Tuning a nanobody against a DUF4376 domain-containing protein

The site on this DUF4376 domain-containing protein posed a problem of mixed chemistry. Its helices placed oily leucine, valine and methionine side chains close to charged ones, with aromatic rings on a neighbouring loop and strand. A binder had to cover the greasy surface without stranding the charges. All structures and outcomes here came from computation, and none was measured in an assay.

Target sequence: MSVTDKSLTNEEIRARYFQRDLPIDRHGNFMERIGAQDQGRTGFCALLHYHLIEGMSDKEALARMKLYEMSEIEANFTLKRTKEFIANVLEIDLDEIRGNLKSTARYIYEDVQKMLLELDHRYEDERHGYIEFEGSHFQADESSRTILGQYIQADTAPEYWLDTLNTKHSPFTVDQCKALLGAIVARDQVLHSAMADNKRQIRELAEKRDYTGLKTLSESLGM

Starting nanobody: EVQLVESGGGLVQPGGSLRLSCAASGRGFSRLAMAWFRQAPGQEREFVAGISAGDGSTLYADSVRGRFTNSRDNSKNTLYLQMNSLRAEDTAVYYCAAVYVLVNYVNIDEDKYRYWGQGTLVTVSS

Numbering runs sequentially along each chain, without an antibody scheme. Below, residues numbered 118 or higher belong to the target, and the rest to the binder. Each variant was built on and compared with the baseline, the best design up to that point.

1. G to D at position 28 and V to P at position 101 sent predicted binding sharply downward. G28, in CDR1, had only grazed target S220, while V101, in CDR3, had rested against E126. The variant could not be placed reliably. Proline removes a backbone NH and restricts the loop, which may have distorted CDR3.

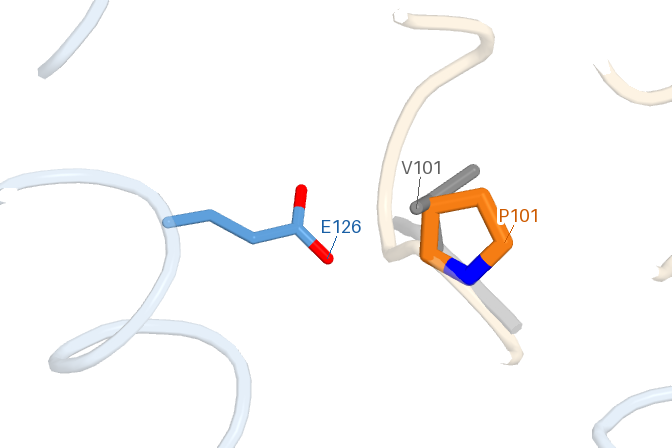
V to P at position 101 beside target E126, with the old side chain gray, the new one orange and target residues blue. Throughout, dashed lines are the polar contacts of just the one model drawn; the text counts only contacts that most of the models share.

2. With Y to L at position 100 and N to Y at position 107, we saw much looser predicted binding. In CDR3, Y100 had lain against target R122 and G222, and N107 against G129. No dependable pose emerged. Losing a flat ring or crowding the target's loop could each have been responsible.

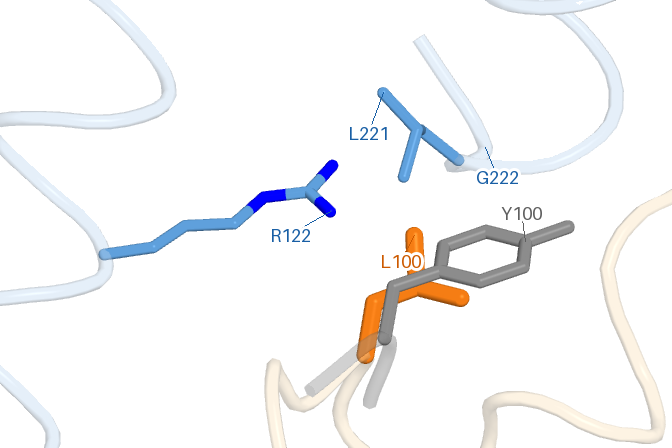
Y to L at position 100, with target R122, L221 and G222.

3. V to M at position 101 with R to K at position 114 was a predicted setback, and the pose was uncertain. Methionine replaced a compact contact with target E126 by a flexible chain. Lysine kept the charge with which R114 had paired with target E118, but offered different hydrogen-bond geometry.

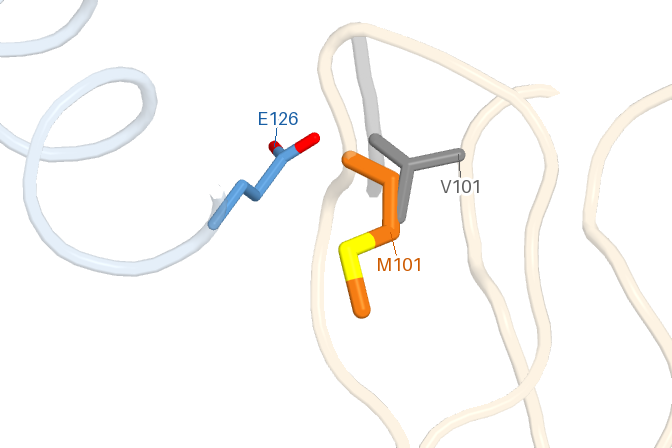
V to M at position 101, with target E126.

4. For V to I at position 101 and I to L at position 108, the predicted direction was downward. The original residues had touched target E126, and Y130 and H137, respectively. Both substitutions were conservative, and without a trustworthy pose the contacts did not explain the loss.

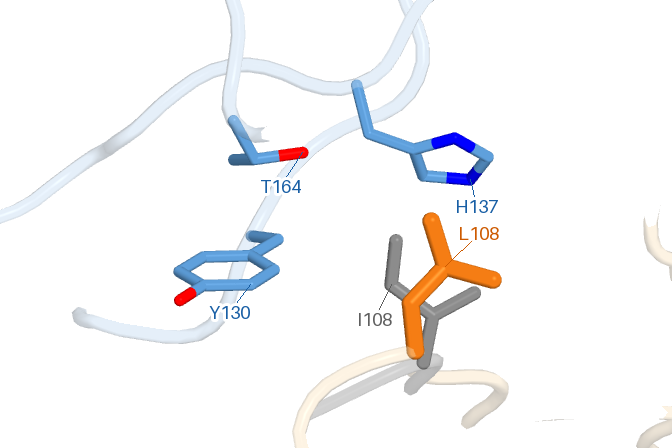
I to L at position 108, laid onto the baseline pose, with target Y130, H137 and T164.

5. Introducing R to T at position 31, Y to Q at position 100 and L to F at position 102 greatly loosened predicted binding. R31 had leaned on target L221. L102 had nestled among R122, Y123, E126, L191 and M195, its backbone hydrogen-bonded to E126. With no reliable pose, the effects of enlarging this residue and trimming the others were inseparable.

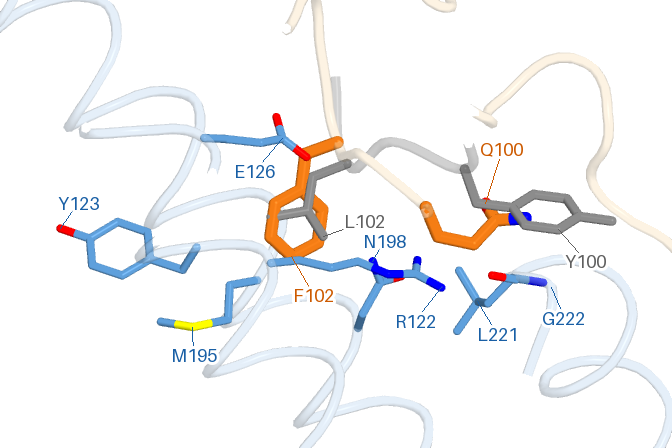
L to F at position 102 and Y to Q at position 100, with target residues including R122, Y123, M195 and G222.

6. L to Q at position 59, L to I at position 102 and D to E at position 109 amounted to a predicted setback. L59, in CDR2, had touched target H137, and D109 had touched Y130. The new arrangement was unresolved, but glutamine's polarity or isoleucine's branching near the backbone may have spoiled the fit.

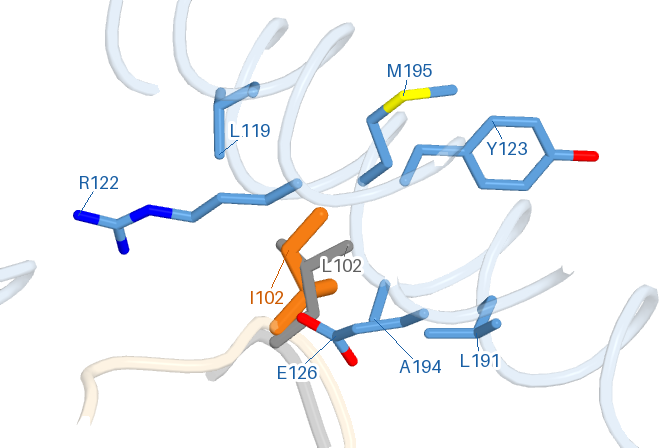
L to I at position 102, with target residues including Y123, E126, L191 and M195.

7. V to T at position 101 and V to L at position 103 drove predicted binding far down, leaving no credible pose. Threonine put a hydroxyl where valine had met target E126. Leucine remained hydrophobic, but its shape may have suited target V190 and L191 less well than V103 had.

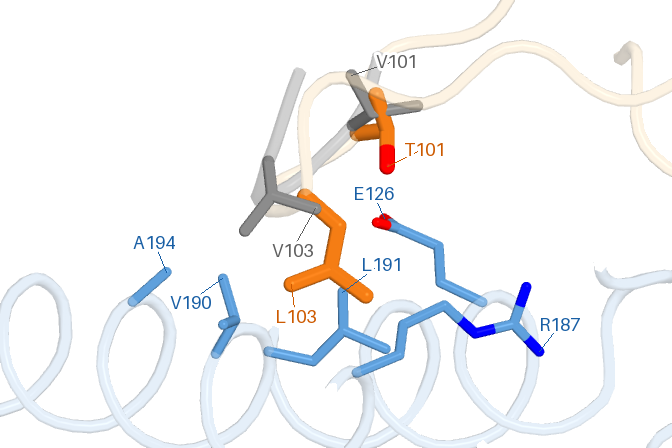
V to L at position 103 and V to T at position 101, laid onto the baseline pose, with target residues including E126, V190 and L191.

8. When V to R at positions 101 and 103 joined D to F at position 109, predicted binding became much looser. The variant had no settled placement. Arginine might have complemented target E126, but at 103 it brought charge to the oily V190 and L191, plausibly a costly mismatch.

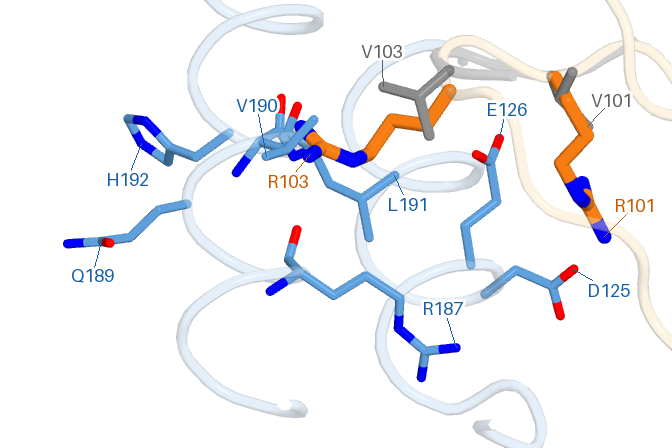
V to R at positions 101 and 103, laid onto the baseline pose, with target residues including E126, V190 and L191.

9. V to K at position 99 with V to L at position 106 was a predicted improvement. Neither CDR3 valine had held a steady target contact. K99 formed a salt bridge with target D125, and the L106 backbone hydrogen-bonded to that of Y130. Y105 gained contact with G129 and N107 with Y130, although V103 lost V190. Charge pairing and a reseated loop probably outweighed that loss, and both substitutions entered the baseline.

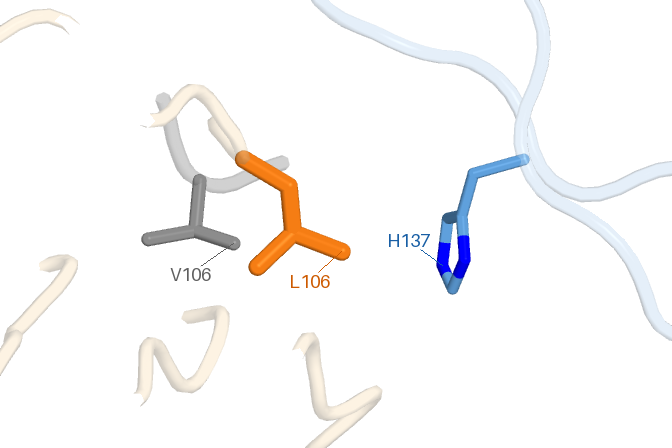
V to L at position 106, the old binder laid onto the new pose, with target H137.

10. For R to T at position 31, V to I at position 103 and Y to I at position 105, the predicted direction was steeply downward. R31 had hydrophobic contact with target L221, V103 had touched L191, and Y105 had covered D125, E126 and G129. The pose became unreliable, perhaps because the long arginine or the broad ring was gone.

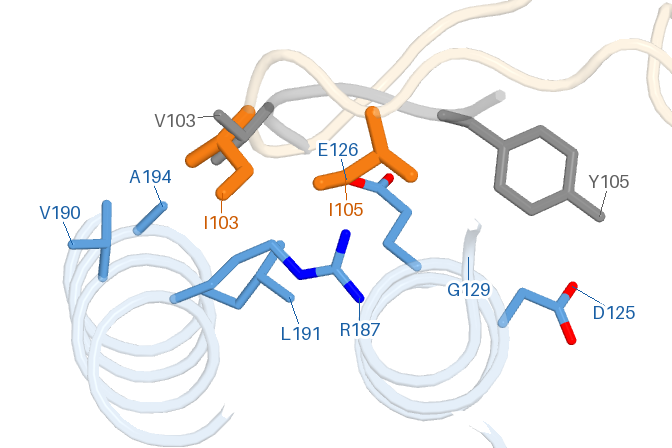
V to I at position 103 and Y to I at position 105, with target residues including D125, E126, G129 and L191.

11. Introducing Y to D at position 100 and L to R at position 102 gave far looser predicted binding and no convincing pose. Aspartate removed the ring beside target R122 and G222. Arginine put charge where leucine had met Y123 and M195, probably incurring a penalty for shedding water.

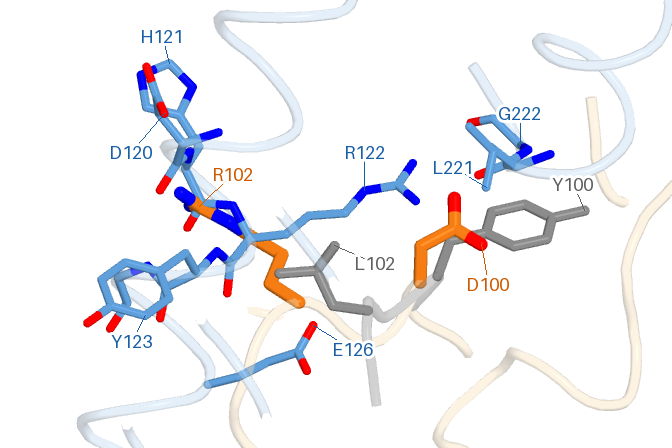
L to R at position 102 and Y to D at position 100, laid onto the baseline pose, with target residues including R122, Y123 and G222.

12. L to F at position 59 with I to R at position 108 brought a predicted improvement. F59 kept leucine's contacts with target Y130 and H137 and reached T164 and L165. Where isoleucine had simply rested on Y130, R108 hydrogen-bonded to it and to the T164 backbone. A wider ring and a long donor apparently suited this patch, and both were carried forward.

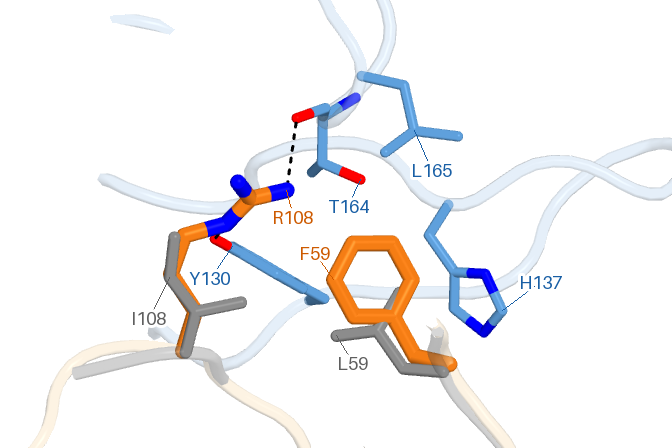
L to F at position 59 and I to R at position 108, with target Y130, H137, T164 and L165.

13. T to V at position 58, L to W at position 102 and R to N at position 108 turned predicted binding sharply downward. Position 58 still only brushed target H137. W102 added L119, L191, A194 and a hydrogen bond to N198, while N108 kept Y130 but lost T164. Despite gains elsewhere, K99 and Y105 lost packing against D125, and N104 lost its backbone bond to E126. The bulky ring may have displaced the loop.

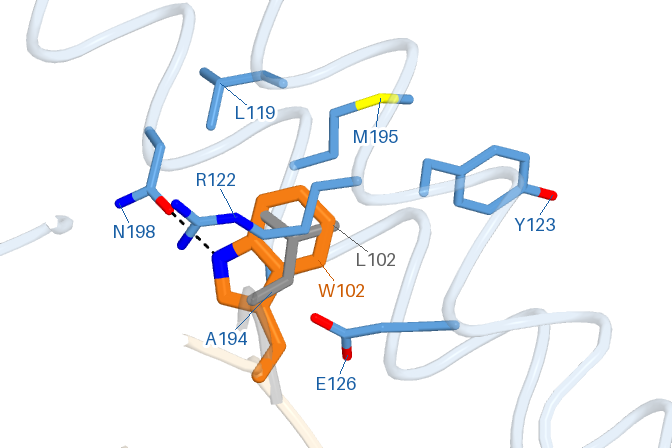
L to W at position 102, with target residues including L119, Y123, A194 and N198.

14. With L to T at position 102 and L to R at position 106, we saw much looser predicted binding and an indeterminate pose. Threonine probably underfilled the space by target Y123 and M195. L106 had bonded to Y130 through its backbone, so its contacts did not reveal arginine's effect.

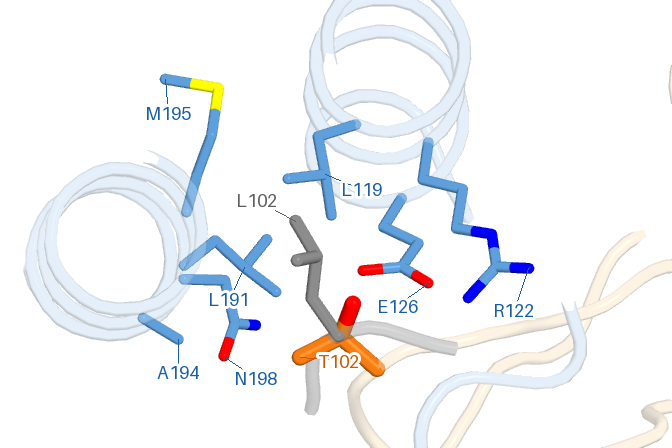
L to T at position 102, with target residues including R122, E126 and M195.

15. L to F at position 102, V to I at position 103 and R to S at position 108 made a predicted setback. F102 added target L119 and A194, and I103 added V190. However, S108 held Y130 without reaching T164, and N104 again lost its bond to E126. Extra packing apparently failed to repay the missing hydrogen bonds.

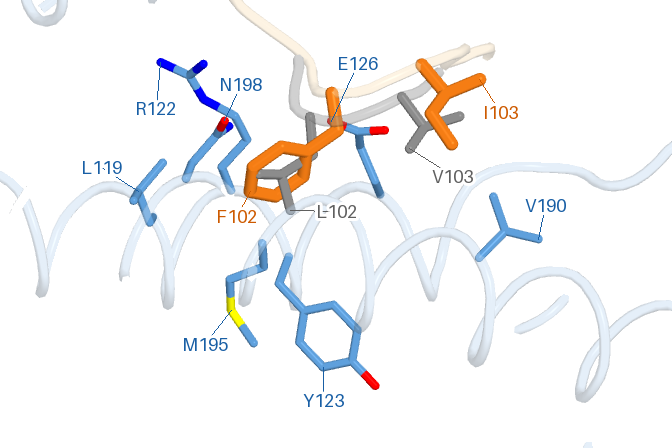
L to F at position 102 and V to I at position 103, with target residues including L119, Y123, V190 and M195.

16. For G to K at position 28, V to I at position 103 and N to S at position 104, the predicted direction was upward. K28 met target S220, where glycine had no steady contact. I103 extended valine's reach from L191 to V190 and A194, and both it and S104 kept their backbone bonds to E126. All three were retained. Since I103 had also appeared in losing variants, any benefit seemed to depend on its companions.

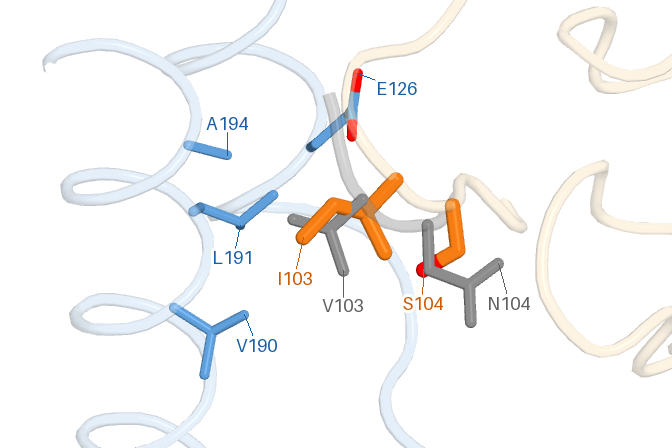
V to I at position 103 and N to S at position 104, with target E126, V190, L191 and A194.

17. Introducing R to L at position 31, S to G at position 52 and K to R at position 112 loosened predicted binding greatly, with no secure pose. R31 had touched target L221 and hydrogen-bonded to the S220 backbone, a bond leucine's side chain cannot make. S52 had lacked steady contact, and arginine preserved the charge that K112 had offered D125. Losing R31 was a plausible but unisolated cause.

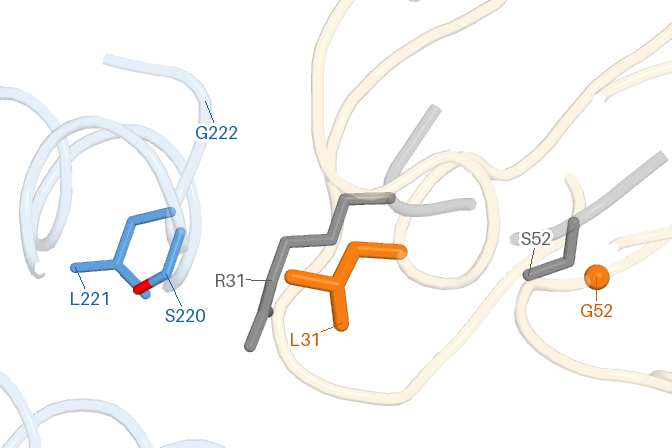
R to L at position 31 and S to G at position 52, with target S220, L221 and G222.

The best design was variant 16, which included the substitutions from variants 9 and 12. Its predicted binding was far better than the start's, although its modelled interface was only moderately confident.

Final nanobody: EVQLVESGGGLVQPGGSLRLSCAASGRKFSRLAMAWFRQAPGQEREFVAGISAGDGSTFYADSVRGRFTNSRDNSKNTLYLQMNSLRAEDTAVYYCAAKYVLISYLNRDEDKYRYWGQGTLVTVSS

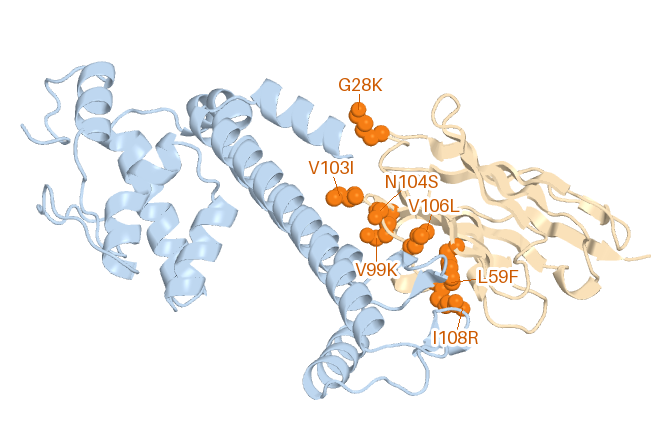
The final complex, with the target pale blue, the binder pale orange and the side chains that differ from the start as orange spheres.

The predictions favored a CDR3 whose backbone bonded to target E126 at positions 102 to 104 and to Y130 at 106. They favored leucine at 102 against Y123 and M195, a compact hydrophobic residue such as isoleucine at 103, and lysines at 99 and 112 facing D125. Around Y130 and T164, they favored an aromatic ring at 59 and a long hydrogen-bond donor at 108. In CDR1, R27, K28 and R31 covered target E219 to L221.

Every variant replacing R31, Y100, V101 or L102 fared worse, so the predictions argued for keeping them, although no substitution was tested alone. They also argued against charge on the oily patch, and against adding bulk at the expense of the loop's hydrogen bonds.